Mutating a nanobody against a cyclophilin-like domain

The target is a cyclophilin-like domain-containing protein from Coriobacteriia: MASQVVLTVGGRAFSATLEDNAATRALTAMLPMTVTMSELNGNEKYCYLESSLPARAERVGSIQAGDIMLFGSDCLVVFYQSFSTGYSYTRLGHIDDAAGLADAVGSGDVEASWQLA

The starting nanobody, numbered sequentially along its chain, is: QLQLQESGPGLVKPSETLSLTCTVSGGSVSNRNYLWSWIRQPPGKGLEWIGHITGSRDTDYNPSLENRVTISVDTSKNQFSLKLSSVTAADTAVYYCARGQHPGATSLDFDYRGQGTLVTVSS

A model of the two together, with the target as the first chain:
């Protein structure tokens, strides 16, 4: 059964729907968590998890703003821009309504609170 | 002060395995903030991404090569390596090792690259 999570950044709460897979089950067992998410490329925020998740990476082709992905086995990524990519990710989920996400995360590192809904 | 240096045979026979090593100095192959990448440039053509390995040992490979490619790390020597099996003349190229940011926006977005080494596939 797919889980709902709430990502809070920049004083704003974003509801996200997670996929139902081994990686997301392991991720939800780590919640709640508050982490600093680092800026990369003007299109994503990322953090390294304390432990590796069971990854099943695939070519995704393109990223949409609001996508939540696992890069490698231990890098949680939230995308706030849309673009094409040649990299493989494990799909974790998507922010239900990504309107305002780019503004909320800002241009630098940001504190992010992740909790089950 | 980061330096990357490719090493390995410059001549490989068809059907054999091309094997190269990149020695990293001034940084650590275990650093999770970076992608440790192999790229190549065939004569007269553009750069082609072969694949990468992360500091956490996760690999990703170009789909056109993935069934022939293995990239690995030796942390005790601060090196990462490429094996490309079943080579043909089409694999003749200058091979480079490179470091990219994690996670990168493109597979050719590198901040450091080695000098390159020509590998010729010939009988």
């Amino acid at each position: 059964m797919a889980s709902q999570v709430v990502l809070t950044v920049g004083g704003r709460a974003f509801s996200a729907t997670l996929e139902d897979n081994a990686a997301t089950r392991a991720l939800t067992a780590m919640l709640p968590m508050t982490v600093t998410m680092s800026e990369l490329n003007g299109n994503e925020k990322y953090c390294y998890l304390e432990s590796s998740l069971p990854a099943r990476a695939e070519r995704v082709g393109s990223i949409q703003a609001g996508d939540i992905m696992l890069f490698g086995s231990d890098c949680l990524v939230v995308f706030y821009q849309s673009f094409s990519t040649g990299y493989s990710y494990t799909r974790l989920g998507h922010i239900d309504d990504a309107a305002g996400l780019a503004d909320a995360v800002g241009s630098g590192d940001v504190e992010a609170s992740w909790q089950l809904a | 002060q980061l330096q990357l240096q490719e090493s390995g045979p410059g001549l490989v026979k068809p059907s054999e395995t091309l094997s190269l090593t990149c020695t990293v100095s001034g940084g650590s192959v275990s650093n999770r903030n970076y992608l440790w990448s192999w790229i190549r440039q065939p004569p007269g053509k553009g750069l082609e991404w072969i694949g990468h390995i992360t500091g956490s040992r996760d690999t990703d490979y170009n789909p056109s090569l993935e069934n022939r490619v293995t990239i690995s790390v030796d942390t005790s020597k601060n090196q990462f390596s490429l094996k490309l099996s079943s080579v043909t003349a089409a694999d003749t190229a200058v091979y480079y090792c490179a470091r990219g940011q994690h996670p990168g926006a493109t597979s050719l977005d590198f901040d450091y690259r080695g000098q390159g080494t020509l590998v010729t596939v010939s009988s």

All structures and binding outcomes here are computed predictions, and none comes from an assay.

Step 1. Problem: Ser107, in the binder's CDR3 loop, only grazes target Tyr87. Is S107V likely to strengthen binding? Solution: Yes, binding is predicted to strengthen, and the mutation is kept. Valine rests against Tyr87, probably offering the ring a better nonpolar partner than serine does.

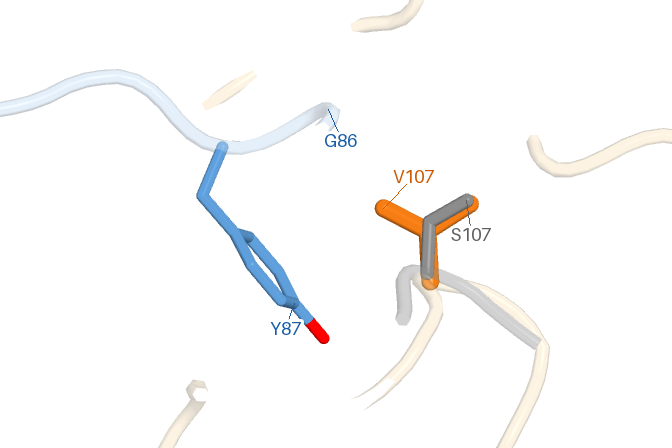
S107V is shown beside target Gly86 and Tyr87, with the old side chain gray, the new one orange and target residues blue. These views use one predicted model apiece and draw its polar contacts as dashes; only those that persist from model to model count as bonds in the text.

Step 2. Problem: Binder Leu35, in CDR1, lies against target Phe71 and Tyr87, and binder Val107 also meets Tyr87. Is L35Y with V107L an improvement or a regression over the best design so far? Solution: A predicted regression. Leu107 reaches target Gly86 as well as Tyr87, but Tyr35 loses Phe71 and scarcely meets Tyr87, suggesting that it fits poorly against these rings.

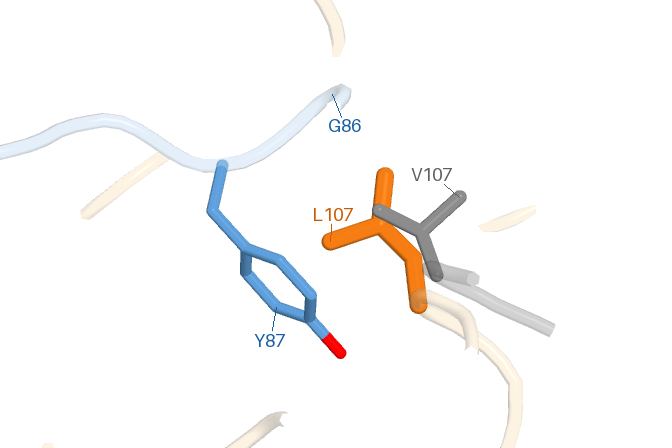
V107L is shown beside target Gly86 and Tyr87.

Step 3. Problem: Binder Asn33 (CDR1) brushes target Tyr46 and Tyr48, while binder Asp60 (CDR2) forms a salt bridge with target Arg59 and hydrogen-bonds to Ser88. What verdict would you give N33S with D60E? Solution: Unfavourable; predicted binding goes down. Ser33 only skims Tyr48. Glu60 keeps the Ser88 bonds and meets target Tyr87 but loses the salt bridge, perhaps because its extra length misplaces the charge.

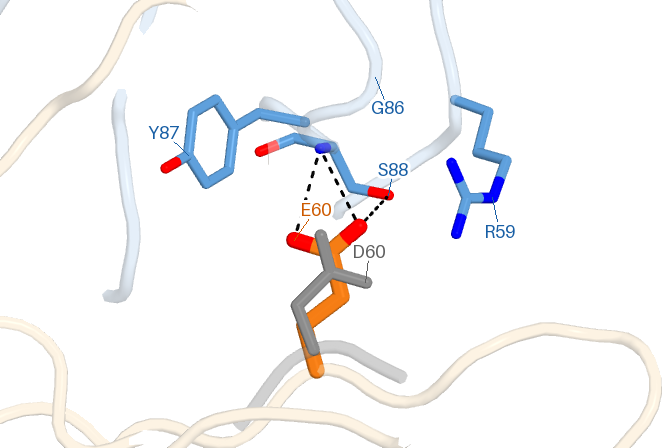
D60E is shown with target Arg59, Tyr87 and Ser88.

Step 4. Problem: Binder Asn33 makes only light contact, and Pro103 in CDR3 sits against target Phe71 and Tyr87. Do N33H and P103G make this a better binder? Solution: Yes, by prediction, and both are kept. His33 hydrogen-bonds to target Tyr46 and leans on Tyr48. Gly103 touches little, but binder Gln101, His102 and Gly104 gain hydrogen bonds to target Tyr87, Glu44 and Thr85 respectively, while binder Asp60 loses its bond to the target's Ser88 backbone. Removing proline may let CDR3 settle, though neither mutation is tested alone.

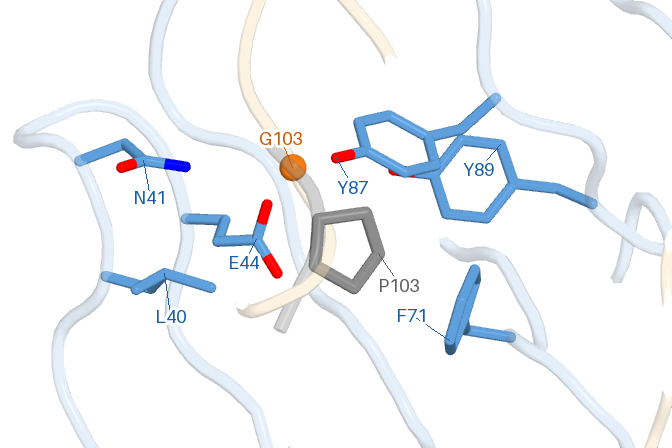
P103G is shown with target Asn41, Glu44, Phe71 and Tyr87.

Step 5. Problem: Binder Val107 now lies against target Gly86 and Tyr87. True or false: V107Y would boost affinity. Solution: False; predicted affinity falls sharply. Tyrosine keeps those contacts and hydrogen-bonds to the target backbone at Gly86 and Ser88, but binder His102 loses target Cys75. The large ring may displace the loop, costing more than the new bonds repay.

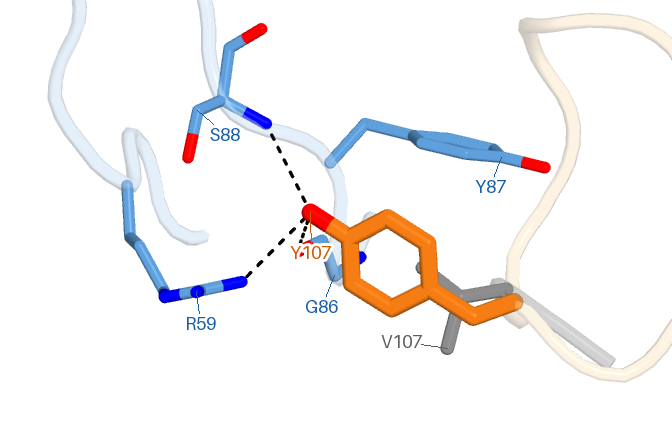
V107Y is shown with target Gly86, Tyr87 and Ser88.

Step 6. Problem: The backbone of binder Gly104 hydrogen-bonds to target Thr85. Is it true that G104Y would impair recognition? Solution: True; predicted recognition is badly impaired. The Thr85 bond goes, as does binder His102's contact with target Cys75, although binder Gly103 gains a bond to target Asn41. Tyrosine only brushes Asn41 and Tyr87, so this turn probably needs glycine's small size or flexibility.

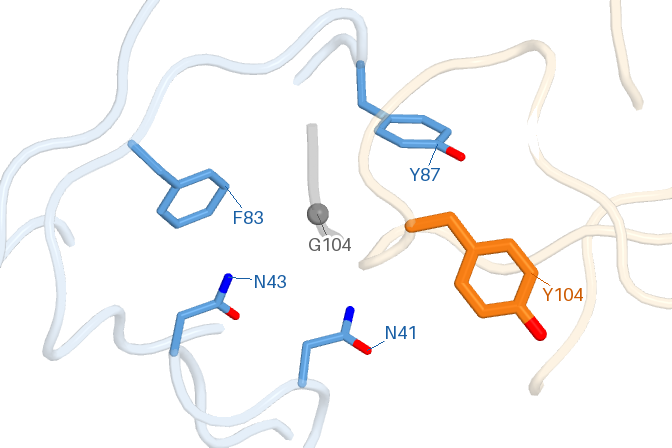
G104Y is shown with target Asn41, Phe83 and Tyr87.

Step 7. Problem: Binder His102 sits among target Leu40, Tyr46, Phe71 and Cys75 and hydrogen-bonds to Asn41 and Glu44. Binder Ala105 bonds backbone to backbone with target Gly86. Is H102F with A105E likely to strengthen binding? Solution: Yes, computed binding improves, and both are kept. Phe102 trades the hydrogen bonds for added contact with target Val77 and Tyr87, plausibly suiting this largely nonpolar pocket. Glu105 retains the backbone bond, and either mutation could contribute.

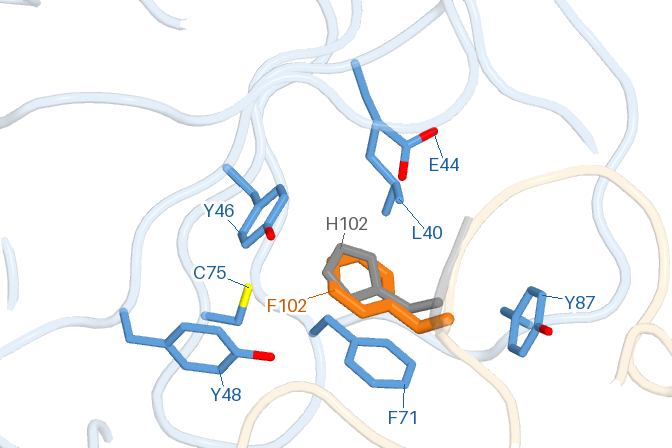
H102F is shown with target Leu40, Tyr46, Phe71 and Cys75.

Step 8. Problem: Binder Phe102 fills that pocket, reaching target Val77 and Tyr87. Is F102H alone an improvement or a regression? Solution: Neither; it is predicted to perform on par, and Phe102 stays. Histidine gives up Cys75, Val77 and Tyr87 but regains its bonds to target Asn41 and Glu44. Polar bonds seem to offset lost packing, so phenylalanine cannot claim the previous gain by itself.

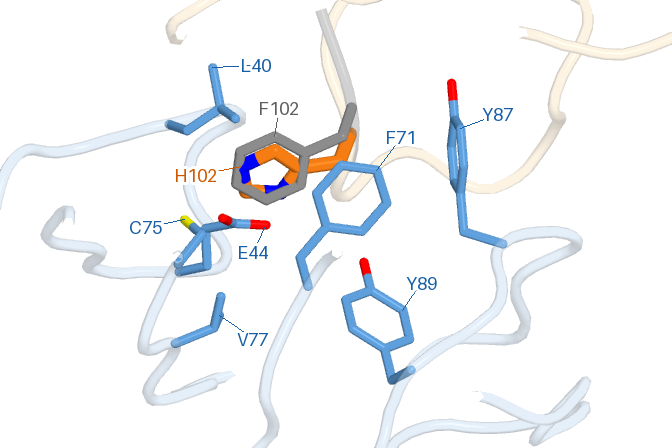
F102H is shown with target Leu40, Glu44, Phe71 and Val77.

Step 9. Problem: Binder Asp58 (CDR2) lies against target Gly72 and Ser73 and hydrogen-bonds to the serine's backbone and side chain, near the like charge of target Asp74. What verdict would you give D58P? Solution: Strongly unfavourable; predicted binding plunges. Only the Gly72 contact survives. Proline cannot supply those bonds and may also strain the loop.

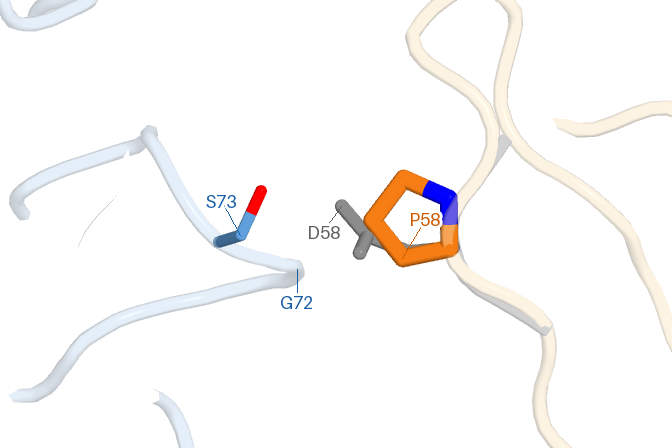
D58P is shown beside target Gly72 and Ser73.

Step 10. Problem: Binder Asp58 holds target Ser73 but sits close to negatively charged Asp74. Does D58A make a better binder? Solution: No, a worse one by prediction. Alanine also touches only target Gly72, suggesting that the Ser73 bonds outweigh any repulsion. The loss is smaller than with proline, consistent with an extra cost for backbone rigidity.

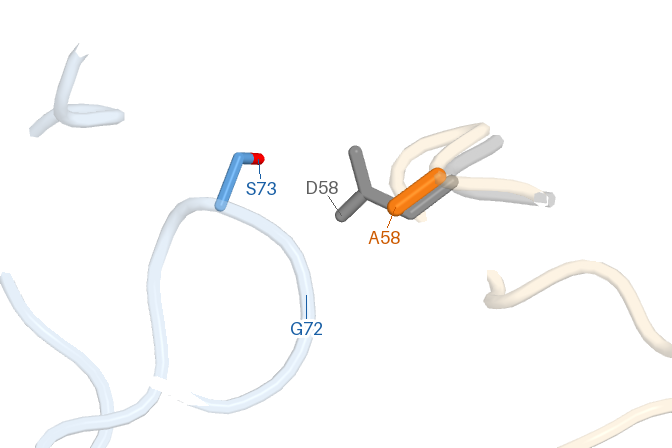
D58A is shown beside target Gly72 and Ser73.

Step 11. Problem: Binder Glu105 bonds through its backbone to target Gly86, and binder Val107 contacts Gly86 and Tyr87. True or false: E105S with V107L would boost affinity. Solution: False; modelled affinity goes down. Both new residues keep the same partners, so the contacts do not explain the loss.

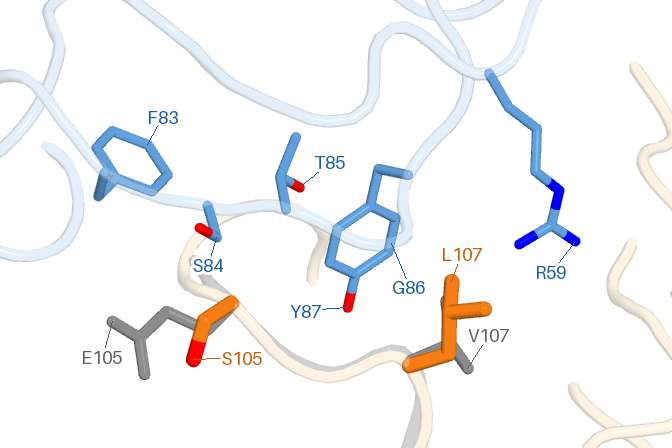
E105S and V107L are shown with target Thr85, Gly86 and Tyr87.

Step 12. Problem: Binder Arg32 (CDR1) leans on target Tyr48, bonds to it through the backbone and forms a salt bridge with target Asp74. Is it true that R32K would impair recognition? Solution: Not true; predicted recognition stays steady, and Arg32 remains. Lysine preserves these interactions, though binder His33 slips off Tyr48. Either long, positive side chain seems to serve.

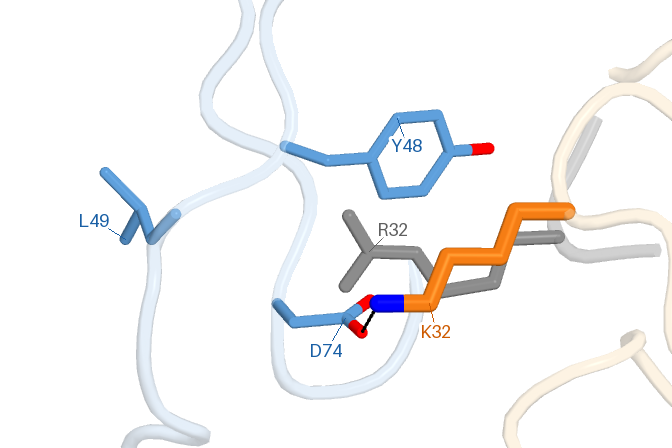
R32K is shown with target Tyr48, Leu49 and Asp74.

Step 13. Problem: Binder Asp60 pairs with target Arg59 and hydrogen-bonds to Ser88. Is D60I likely to strengthen binding? Solution: No, it is predicted to weaken it greatly. Isoleucine merely grazes target Ala57 and Ser88, and binder Tyr61 loses its backbone bond to Arg59. A nonpolar side chain apparently cannot sustain this polar network.

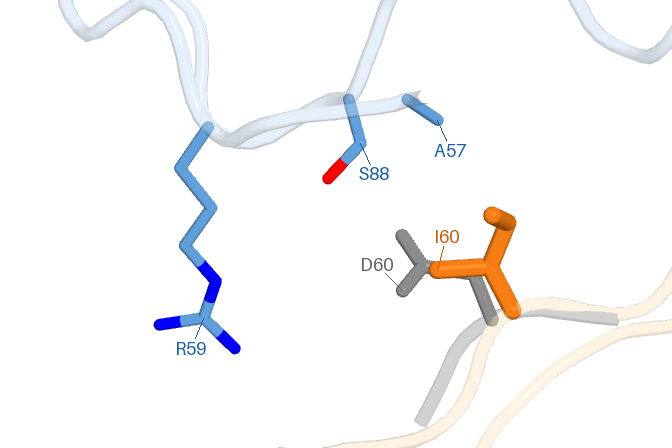
D60I is shown with target Ala57, Arg59 and Ser88.

Step 14. Problem: Binder Ser56 (CDR2) hydrogen-bonds to target Asp74, and binder Gly104 to target Thr85. Is S56L with G104A an improvement or a regression? Solution: A large predicted regression. Both bonds vanish, leaving nonpolar leucine against charged Asp74. Binder His33 gains a bond to target Tyr48, but binder Phe102 and Glu105 lose target Tyr87 and Gly86 respectively. Even a methyl at 104 may disturb CDR3, although either mutation could be responsible.

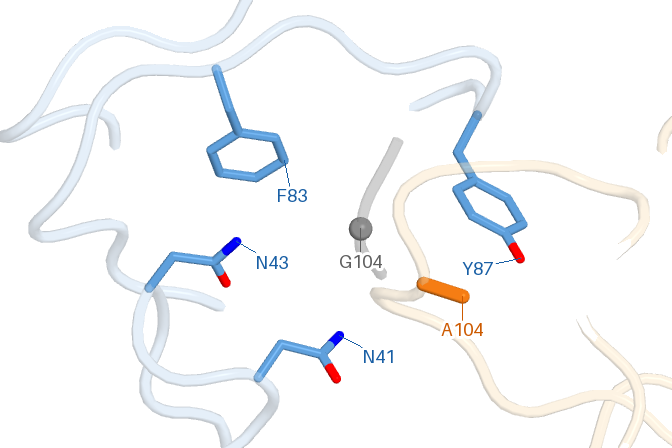
G104A is shown with target Asn41, Phe83 and Tyr87.

Step 15. Problem: Binder His33 rests on target Tyr48, and binder Glu105 bonds to target Gly86. What verdict would you give H33A with E105A? Solution: Neutral; predicted binding is flat, and neither is kept. Ala33 hardly reaches Tyr48, while Ala105 retains the backbone bond. Neither original side chain looks essential, unless opposing effects cancel.

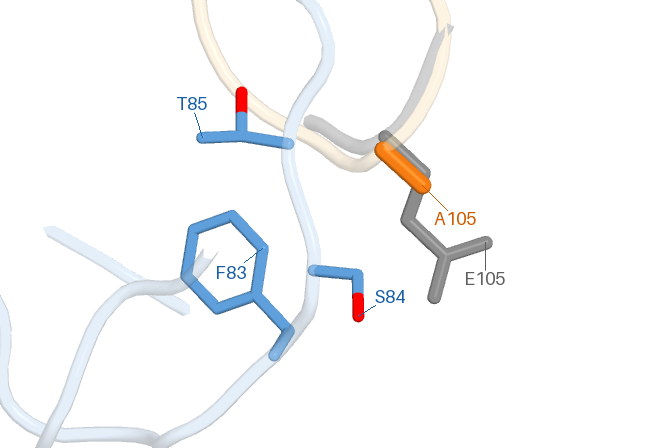
E105A is shown with target Phe83, Ser84 and Thr85.

Step 16. Problem: Binder Asp60 holds target Arg59 and Ser88, while binder Gly103 lightly touches target Leu40, Asn41, Glu44, Tyr87 and Tyr89. Do D60N and G103I make a better binder? Solution: No, a far worse one by prediction. The modelled complex is too uncertain for its contacts to be read. Lost charge at 60 and crowding at 103 are possible causes only.

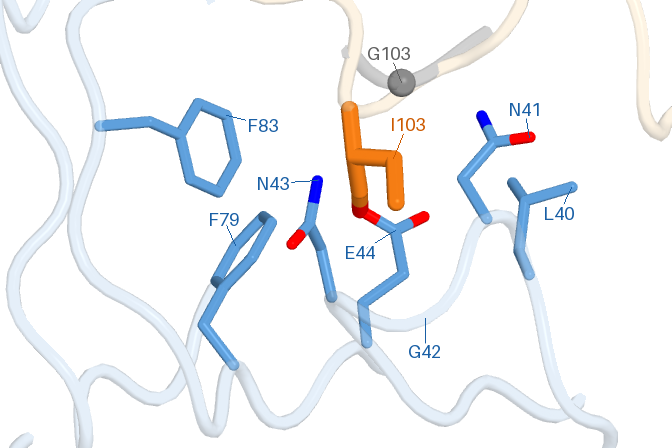
G103I is shown with target Leu40, Asn41 and Glu44.

Step 17. Problem: Binder Gly103 only skims its target neighbours, including Leu40, Asn41 and Glu44. True or false: G103E would boost affinity. Solution: False; computed affinity drops steeply. Glutamate presses against Leu40 and Asn41 but brings its negative charge near Glu44, and binder His33 and Phe102 lose target Tyr48 and Tyr87 respectively. Repulsion and bulk probably both hurt.

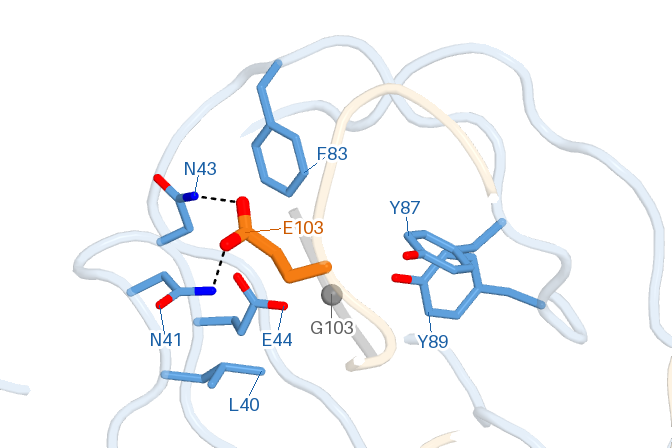
G103E is shown with target Leu40, Asn41 and Glu44.

Step 18. Problem: Binder Phe102 reaches target Val77 and Tyr87 in its pocket, and binder Val107 meets target Gly86 and Tyr87. Is it true that F102L with V107L would impair recognition? Solution: True; predicted recognition suffers severely. Leu107 keeps its partners, but Leu102 loses Val77 and Tyr87. The CDR3 backbone bonds rearrange, and binder His33 and His52 lose contact with target Tyr48 and Tyr87 respectively. The pocket may prefer a flat ring, though V107L, present in other weaker variants, may share the blame.

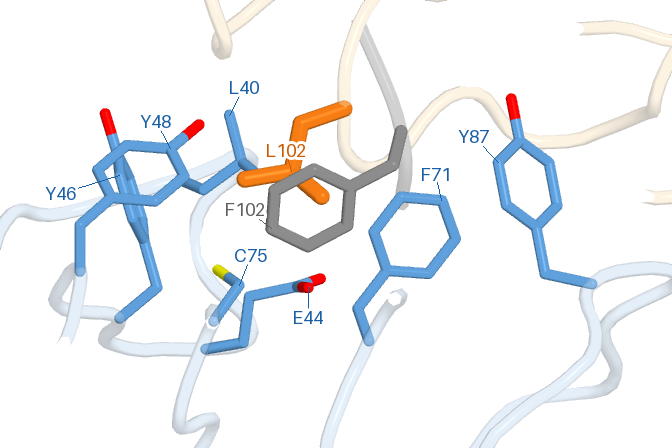
F102L is shown with target Leu40, Tyr46, Phe71 and Tyr87.

Step 19. Problem: Binder His52 (CDR2) lies against target Tyr87, to which the backbone of binder Thr106 (CDR3) hydrogen-bonds. Is H52M with T106W likely to strengthen binding? Solution: No, it is expected to weaken it greatly. Met52 leaves Tyr87 and only grazes target Phe71, while Trp106 keeps the backbone bond. The lost ring contact may matter, but so may tryptophan's bulk.

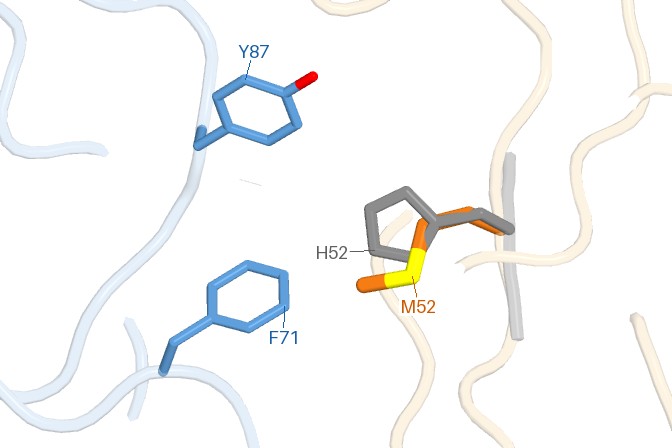
H52M is shown beside target Phe71 and Tyr87.

The best design overall comes from step 7 and carries N33H, H102F, P103G, A105E and S107V. It is predicted to bind far better than the start, with a confidently modelled interface: QLQLQESGPGLVKPSETLSLTCTVSGGSVSNRHYLWSWIRQPPGKGLEWIGHITGSRDTDYNPSLENRVTISVDTSKNQFSLKLSSVTAADTAVYYCARGQFGGETVLDFDYRGQGTLVTVSS

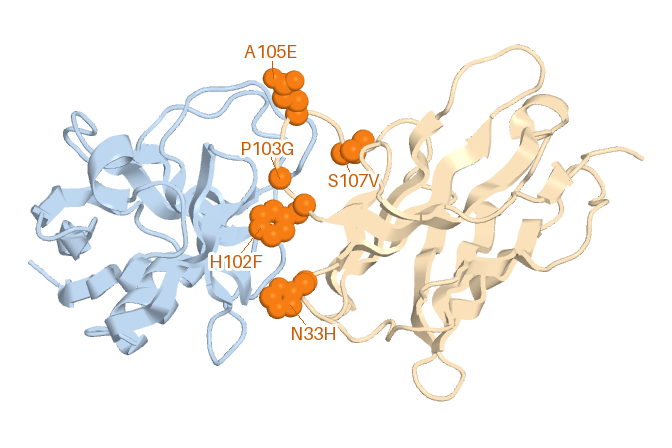
The final complex shows the target in pale blue and the binder in pale orange, with side chains that differ from the start as orange spheres.

What does this target want from a binder? The predictions favour a CDR3 whose backbone bonds to target Thr85, Gly86 and Tyr87, with glycines at binder positions 103 and 104, phenylalanine or histidine at 102, and compact valine at 107. Binder Leu35 and His52 complete the packing around Tyr87.

In CDR2 they favour short polar side chains: Asp58 for target Ser73, Asp60 for target Arg59 and Ser88, and probably Ser56 for target Asp74. Binder position 32 accepts arginine or lysine, and 33 and 105 appear more tolerant. The predictions argue against bulk at 103, 104 or 107, negative charge beside target Glu44, and nonpolar replacements for the CDR2 aspartates.